# Reading a Minibinder Interface on Syd

The target is the protein Syd from Tolumonas. Its site is a helical face, mixing hydrophobic and charged side chains, bordered by strands and loops.

Target sequence: MADQVICALSDVFARWFAYQQQRGIQVCCPEDELRPSPCRYDAQHPERWKPWSRPEMSDLQNIASALECVFHPAIHAYYGHGYAGQITASFKGLAVTLVQPWNEEDFERLQQNLVAHVLMLRRLKLPITLFLATVSDESRVISLDNETGEVVLEQLGKKKRWVLADSLPAFLQRLSPLAQTAVTPAVPVNLPA

Starting 63-residue minibinder: MKSIEEKFEEGFSKGNFDEALEILEEFLRNSSPKKVVNYLEKMFEYLGPDGRVYFQIRLIRRF

Predicted starting complex, target first:
Amino acid sequence: MADQVICALSDVFARWFAYQQQRGIQVCCPEDELRPSPCRYDAQHPERWKPWSRPEMSDLQNIASALECVFHPAIHAYYGHGYAGQITASFKGLAVTLVQPWNEEDFERLQQNLVAHVLMLRRLKLPITLFLATVSDESRVISLDNETGEVVLEQLGKKKRWVLADSLPAFLQRLSPLAQTAVTPAVPVNLPA
Amino acid sequence: MKSIEEKFEEGFSKGNFDEALEILEEFLRNSSPKKVVNYLEKMFEYLGPDGRVYFQIRLIRRF
């Protein structure tokens, strides 16, 4: 499972970068966001970045233990592989932005936000999910179903969920890159409105 | 003197969501995972059901 997720995620990153290069787009973060990160690789062009893989994969076991919860193995790989900036892609016409930590401070904040997400689901007595990606509709999120490993679109605070893919690798493999600077359309063709 | 929970809830209820999150993030900085769980459970007690959903939305969107 972990190897499949890392492979699929690395492939998404590679395809996304090739897509930018083919269009003459230099992958940069906004000038105002010069936060330190291993993703920065060129001191003469500090705004330029690329995904960075940890020498040794991390995981989310610390927060899973604190929550007294067993996380689906896919989430440990998805967030523990390394760091990245914003990756925008399309899934069957739905524009998505992958959630990824930018640096170690972001990884800590991500962990706290995942704790909040799980605790909220417990208060609502909803099945546990772990968020993966955002869409333009602020009330919706793409998440990993912690029990089944399915990737779902969900409305925050609601029980209704739509299965997008049978697994995280399958979801990632179906992503089509979008241009970094594009304003992402909000209209999914084949998903609930 | 107001507690962190009261400062957070006050900022959130007044629509100062980014400020409220900054207060929370600074308080949680370098906290153990168990402390994070305990404090977030406390914060949810200060929020109503709609406030909890808005809180969740904002946390995800900070990336």

All structures and binding outcomes here are computational estimates, and none has been measured. Each round mutates the incumbent, the best design so far. Mutated residues are the binder's, and the partners they touch are Syd's.

## Round 1

Q: What happens to binding with Gln56 to Asn, Ile57 to Phe and Leu59 to Gln?

A: It is predicted to weaken greatly. In the incumbent's fourth helix, Gln56 hydrogen-bonds to His117, Ile57 rests against Leu156, and Leu59 against Asn113. The variant cannot be placed reliably, so the responsible mutation is unknown.

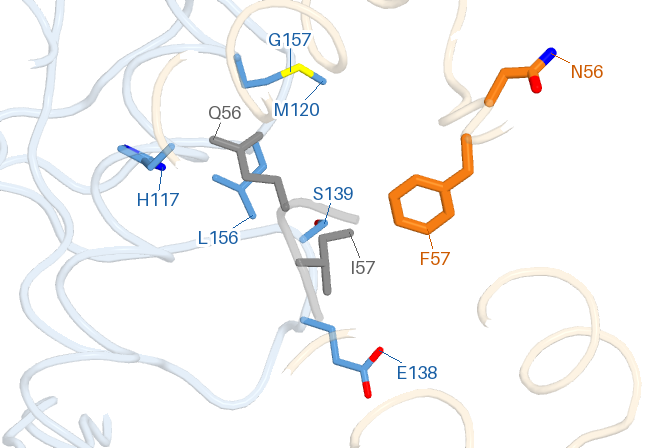
Ile57 to Phe and Gln56 to Asn, overlaid on the earlier pose near Syd's His117, Met120 and Leu156, with old side chains gray, new ones orange and target residues blue. Here and below, any dashes link polar atoms that lie close in one sampled model; the text counts only contacts that most of the models share.

## Round 2

Q: With Leu28 to Tyr and Pro33 to Glu, does the binder hold more tightly?

A: No, predicted binding is far weaker, with no dependable pose. Leu28 in the second helix lies against Gln112, and Pro33 in the third against Syd's Asn62 and Ile63. A charge may be unwelcome beside that isoleucine.

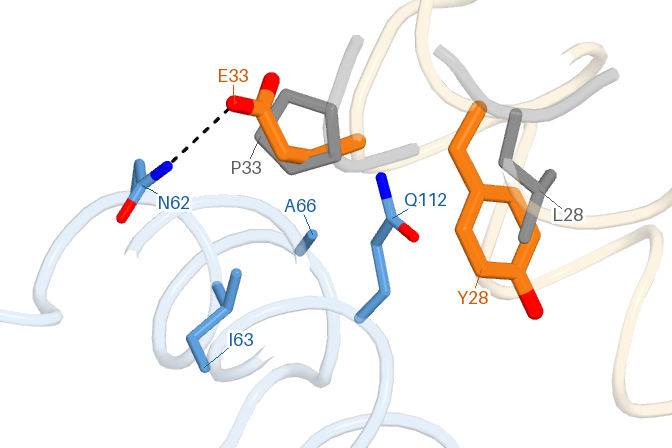
Pro33 to Glu and Leu28 to Tyr, with Syd's Asn62, Ile63 and Gln112.

## Round 3

Q: Do Leu28 to Glu and Arg62 to Met help, hurt, or neither?

A: They hurt predicted binding badly, leaving the pose uncertain. Removing the binder's Arg62 should ease repulsion from Arg109, so suspicion falls, without proof, on putting a charge where Leu28 meets Gln112.

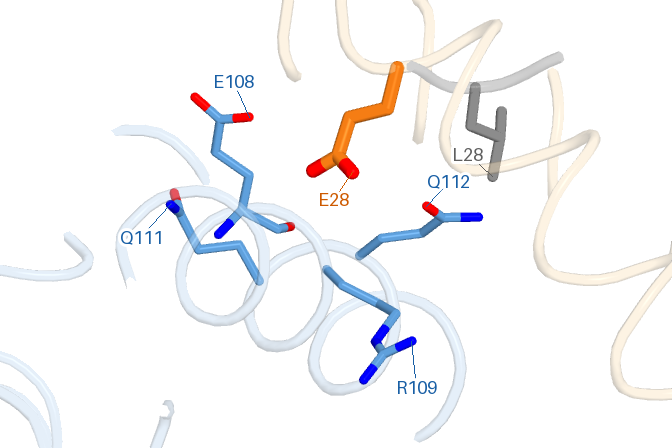
Leu28 to Glu, with Syd's Glu108, Arg109 and Gln112.

## Round 4

Q: A colleague thinks Glu45 to Arg with Leu59 to Phe binds more poorly. Is that so?

A: No, predicted binding is comparable, and the incumbent stays. Arg45 turns a salt bridge with Arg123 into a like-charge pairing, while Phe59 keeps the contacts with Asn113 and adds Ala116. The effects may cancel, or both may be small.

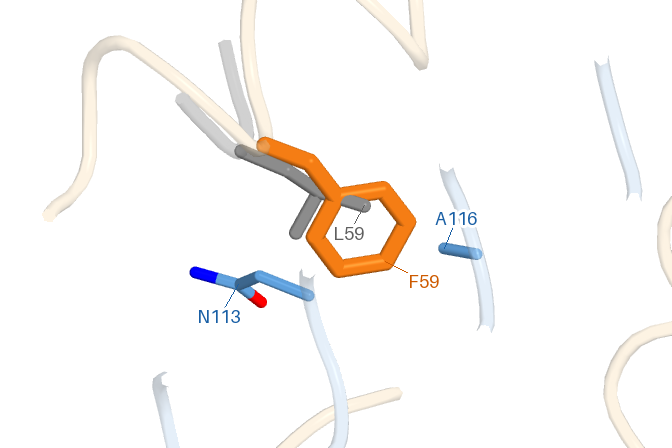
Leu59 to Phe, with Syd's Asn113 and Ala116.

## Round 5

Q: Do Arg29 to Lys, Pro33 to Ala and Phe44 to Tyr sacrifice binding strength?

A: No, predicted strength improves, and all three carry forward. Tyr44, in the third helix, keeps the ring against Ala116, Leu119, Met120 and Arg123, and adds a hydrogen bond to Ala116's backbone. That plausibly outweighs the salt bridges lost at binder positions 29 and 45, though it is not isolated. Ala33 retains proline's contacts.

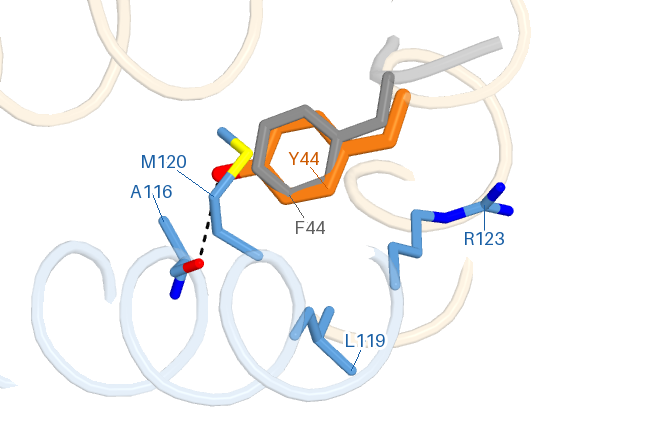
Phe44 to Tyr, with Syd's Ala116, Leu119, Met120 and Arg123.

## Round 6

Q: Is binding worse or better with Leu28 to Val and Phe63 to Asp?

A: Far worse in the prediction, which yields no trustworthy pose. The binder's terminal Phe63 sits against Val99 and Leu110, near Asp106. Aspartate would bring charge to hydrophobic surface beside another acid, and valine may reach Gln112 less well.

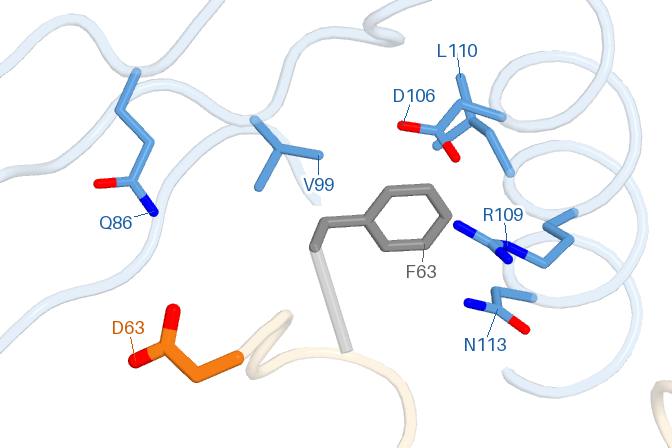
Phe63 to Asp, overlaid on the earlier pose near Syd's Val99, Asp106 and Leu110.

## Round 7

Q: What happens if we choose Leu28 to Tyr and Phe55 to Glu?

A: Predicted binding drops sharply. Tyr28 leaves Gln112 for Glu108 and Gln111, and the binder's Val36 loses Gln112 and Val115. Phe55 only grazes Ala116, and Glu55 makes no lasting contact, so any harm there may involve the binder's own fold.

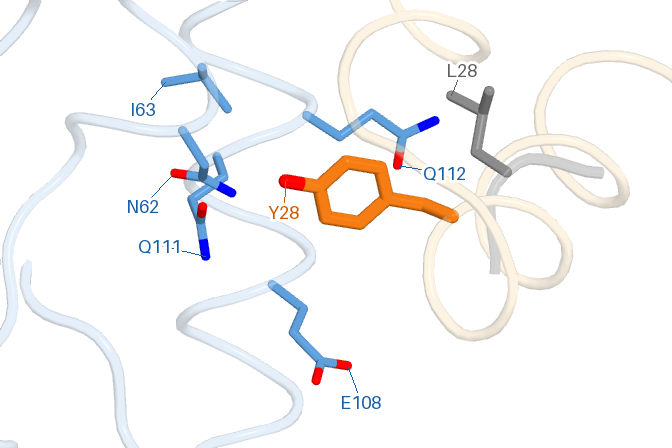
Leu28 to Tyr, with Syd's Glu108, Gln111 and Gln112.

## Round 8

Q: Do Glu25 to Phe and Gln56 to Thr give tighter binding than the incumbent?

A: Yes, it is predicted to be tighter, and both are kept. In the second helix, Glu25 touches only Arg109, whereas Phe25 spreads across Glu105, Glu108, Arg109 and Gln112, whose side-chain stems can support a ring. The binder's Glu22 gains a salt bridge to Arg109. Thr56 gives up the His117 hydrogen bond but stays against Met120.

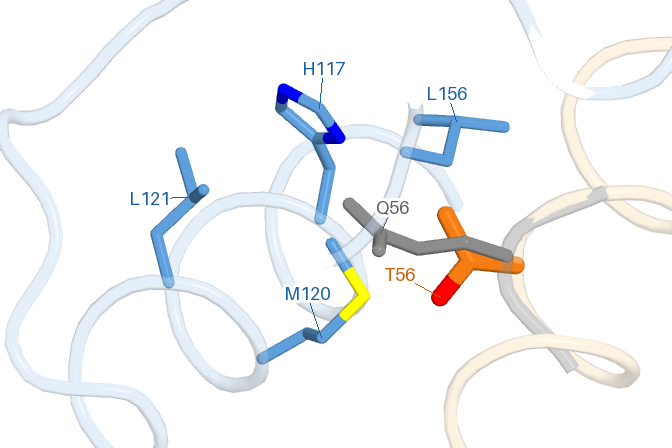
Gln56 to Thr, with Syd's His117 and Met120.

## Round 9

Q: How would you rate Lys29 to Gln with Phe55 to Val?

A: The pair hurts predicted binding. Lys29, in a loop, forms a salt bridge with Glu105 in this incumbent, which neutral glutamine cannot replace. Val55 has no stable target contact, and the binder's Phe25 loses Glu105 and Glu108.

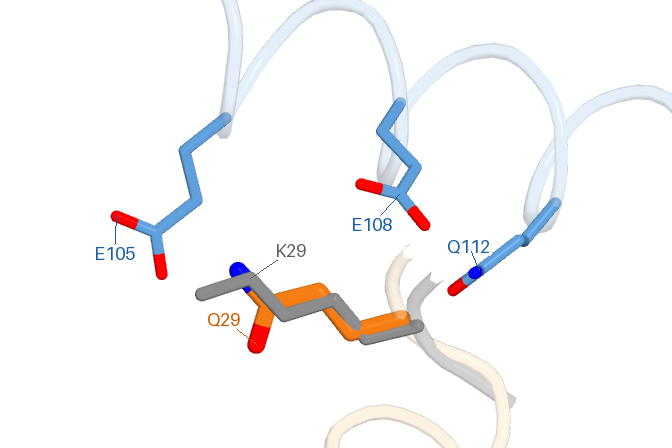
Lys29 to Gln, with Syd's Glu105, Glu108 and Gln112.

## Round 10

Q: Is my colleague right that Arg52 to Ile with Phe63 to Leu weakens binding?

A: No, it is predicted to strengthen, giving a new incumbent. In the fourth helix, Ile52 removes a positive charge beside Arg123 and adds hydrophobic contact with Met120. Leu63 keeps Val99, Asp106 and Leu110, exchanging Asn113 for Arg109. Relieved repulsion is a likely contributor, but the two mutations are not separated.

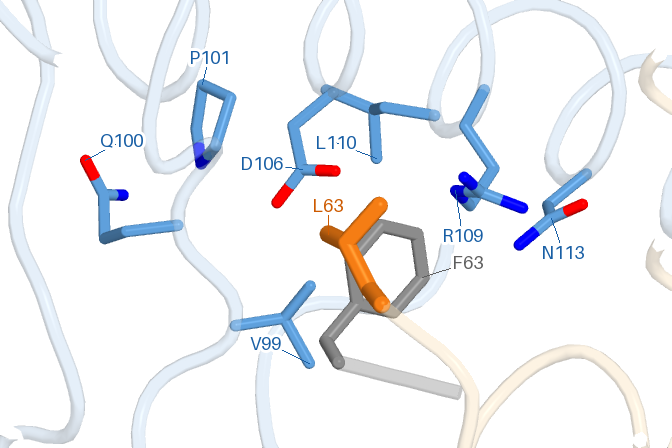
Phe63 to Leu, with Syd's Val99, Asp106, Arg109 and Leu110.

## Round 11

Q: Do Val36 to Ser and Thr56 to Phe cost binding strength?

A: Yes, predicted strength falls. Ser36 trades packing against Gln112 and Val115 for a hydrogen bond to Gln112. Phe56 adds His117, Phe131 and Leu156, yet the binder's Glu22 loses its salt bridge to Arg109. The larger ring may shift the binder.

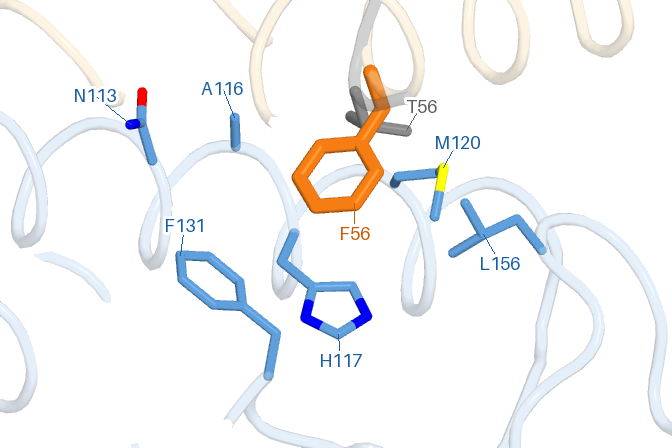
Thr56 to Phe, with Syd's His117, Met120, Phe131 and Leu156.

## Round 12

Q: Do Arg58 to Tyr and Leu63 to Glu make binding worse or better?

A: Worse, as modelled. Tyr58 forfeits the salt bridge to Glu138. Glu63 keeps Val99 and hydrogen-bonds to Asn113, but lets go of Asp106, Arg109 and Leu110. As in round 6, an acid seems ill suited here.

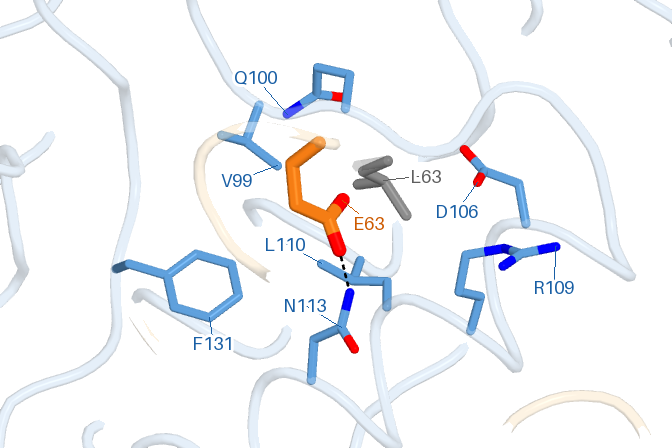
Leu63 to Glu, with Syd's Val99, Leu110 and Asn113.

## Round 13

Q: What becomes of binding with Leu28 to Phe and Tyr44 to Phe?

A: It is expected to weaken. Phe28 touches Gln112 as leucine does, while Phe44 loses Arg123 and the hydrogen bond to Ala116's backbone. This fits a useful role for the hydroxyl, although Phe28 may share the blame.

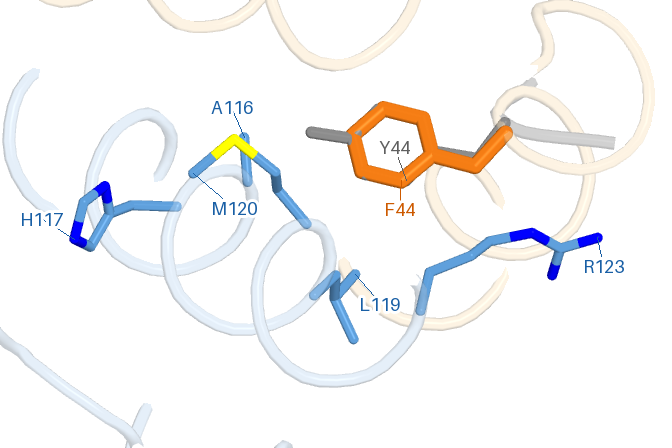
Tyr44 to Phe, with Syd's Ala116, Leu119, Met120 and Arg123.

## Round 14

Q: With Thr56 to Phe, Ile60 to Arg and Arg61 to Gln, is binding tighter?

A: No, it is predicted to be weaker. Arg60 abandons hydrophobic Phe131, Val141 and Leu156 for backbone hydrogen bonds to Glu138 and Arg140, probably a poor exchange. Gln61 bonds to Glu138 but loses Thr134 and Val135. Phe56 again widens its contacts while the binder's Glu22 loses Arg109.

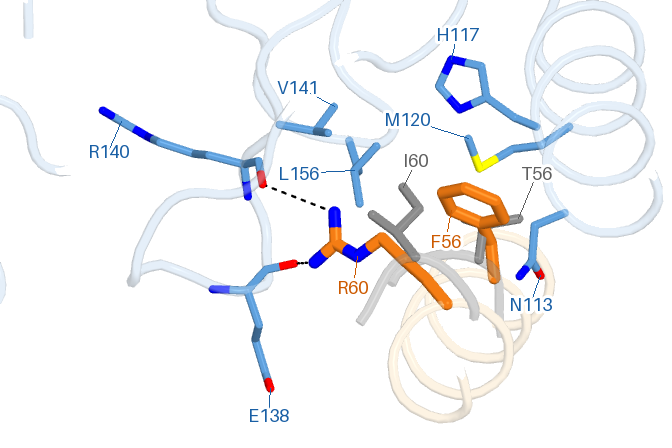
Ile60 to Arg and Thr56 to Phe, with Syd's Met120, Glu138, Arg140, Val141 and Leu156.

## Round 15

Q: Are Arg61 to Lys and Arg62 to Lys helpful, harmful or neutral?

A: Neutral in the prediction, so the incumbent stays. Lys61 replaces contacts to Thr134 and Val135 with a salt bridge to Glu138, and Lys62 only brushes Arg109. Both retain their charge, which may explain the tolerance.

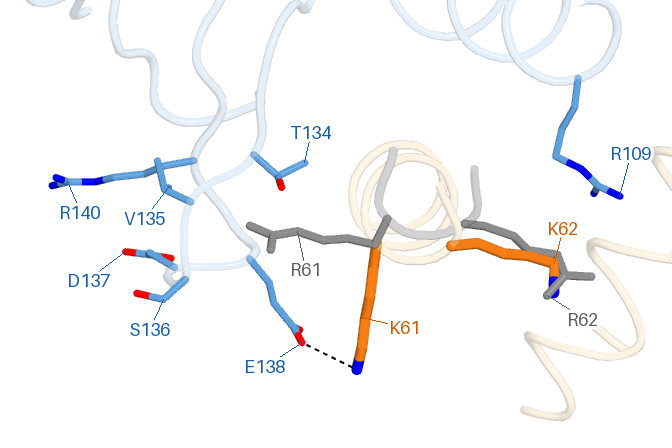
Arg61 to Lys and Arg62 to Lys, with Syd's Arg109, Thr134, Val135 and Glu138.

## Round 16

Q: My colleague expects poorer binding from Phe25 to Ile with Tyr44 to Phe. Do you agree?

A: Yes, predicted binding is poorer. Ile25 holds none of the ring's contacts, and the binder's Glu22 loses its salt bridge. Phe44 preserves the packing but cannot hydrogen-bond to Ala116. Either loss could matter.

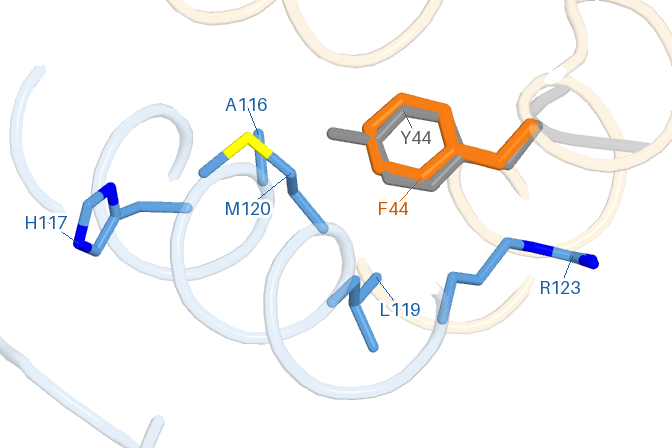
Tyr44 to Phe, with Syd's Ala116, Met120 and Arg123.

## Round 17

Q: Is strength sacrificed by Val36 to Tyr, Glu45 to Trp and Val53 to Thr?

A: Yes, the predicted loss is large. Tyr36 keeps Gln112 and Val115 and adds a hydrogen bond, Trp45 remains marginal at Arg123, and Thr53 keeps Leu156 and Gly157. The binder's Phe25 and Asn30 lose Glu108, but these contacts hardly explain so steep a fall.

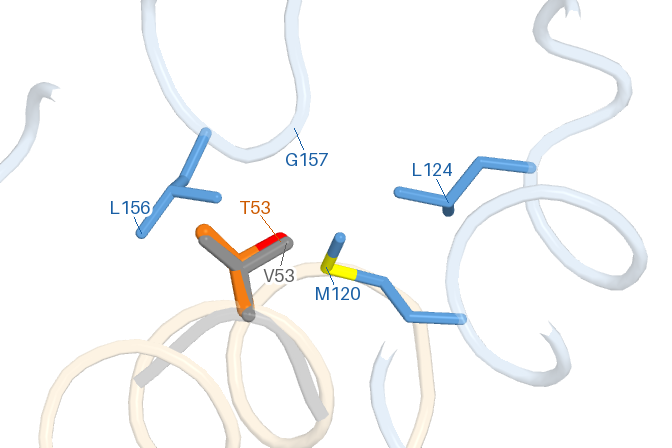
Val53 to Thr, with Syd's Leu156 and Gly157.

## What Syd wants from a binder

The best design is the one from round 10, combining the mutations of rounds 5, 8 and 10. It is predicted to bind far better than the start, with a confidently modelled interface.

Final sequence: MKSIEEKFEEGFSKGNFDEALEILFEFLKNSSAKKVVNYLEKMYEYLGPDGIVYFTIRLIRRL

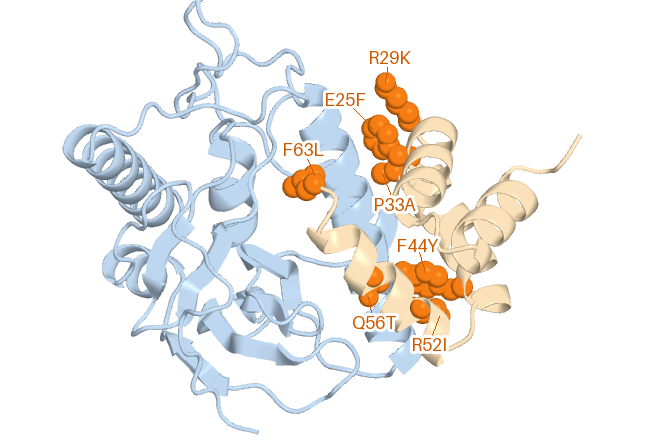
The final complex, with Syd pale blue, the binder pale orange and side chains changed from the start as orange spheres.

Because mutations come in groups, individual preferences are inferences. Along Syd's helical face, the predictions favor an aromatic binder residue at 25, leucine at 28, valine at 36, and tyrosine at 44 to bond with Ala116's backbone. They favor compact, uncharged residues at 52 and 56 beside Met120, and hydrophobic ones at 60, against Phe131, Val141 and Leu156, and at 63, against Val99 and Leu110.

Around the edges, the favored binder pairs Lys29 with Glu105, Arg58 with Glu138, and Glu22 with Arg109, and accepts lysine at 61 and 62. The predictions argue against charge at binder positions 28, 33, 60 and 63, against arginine at 52 beside Syd's Arg123, and against bulky rings at 28, 36 and 56, even when they add contacts.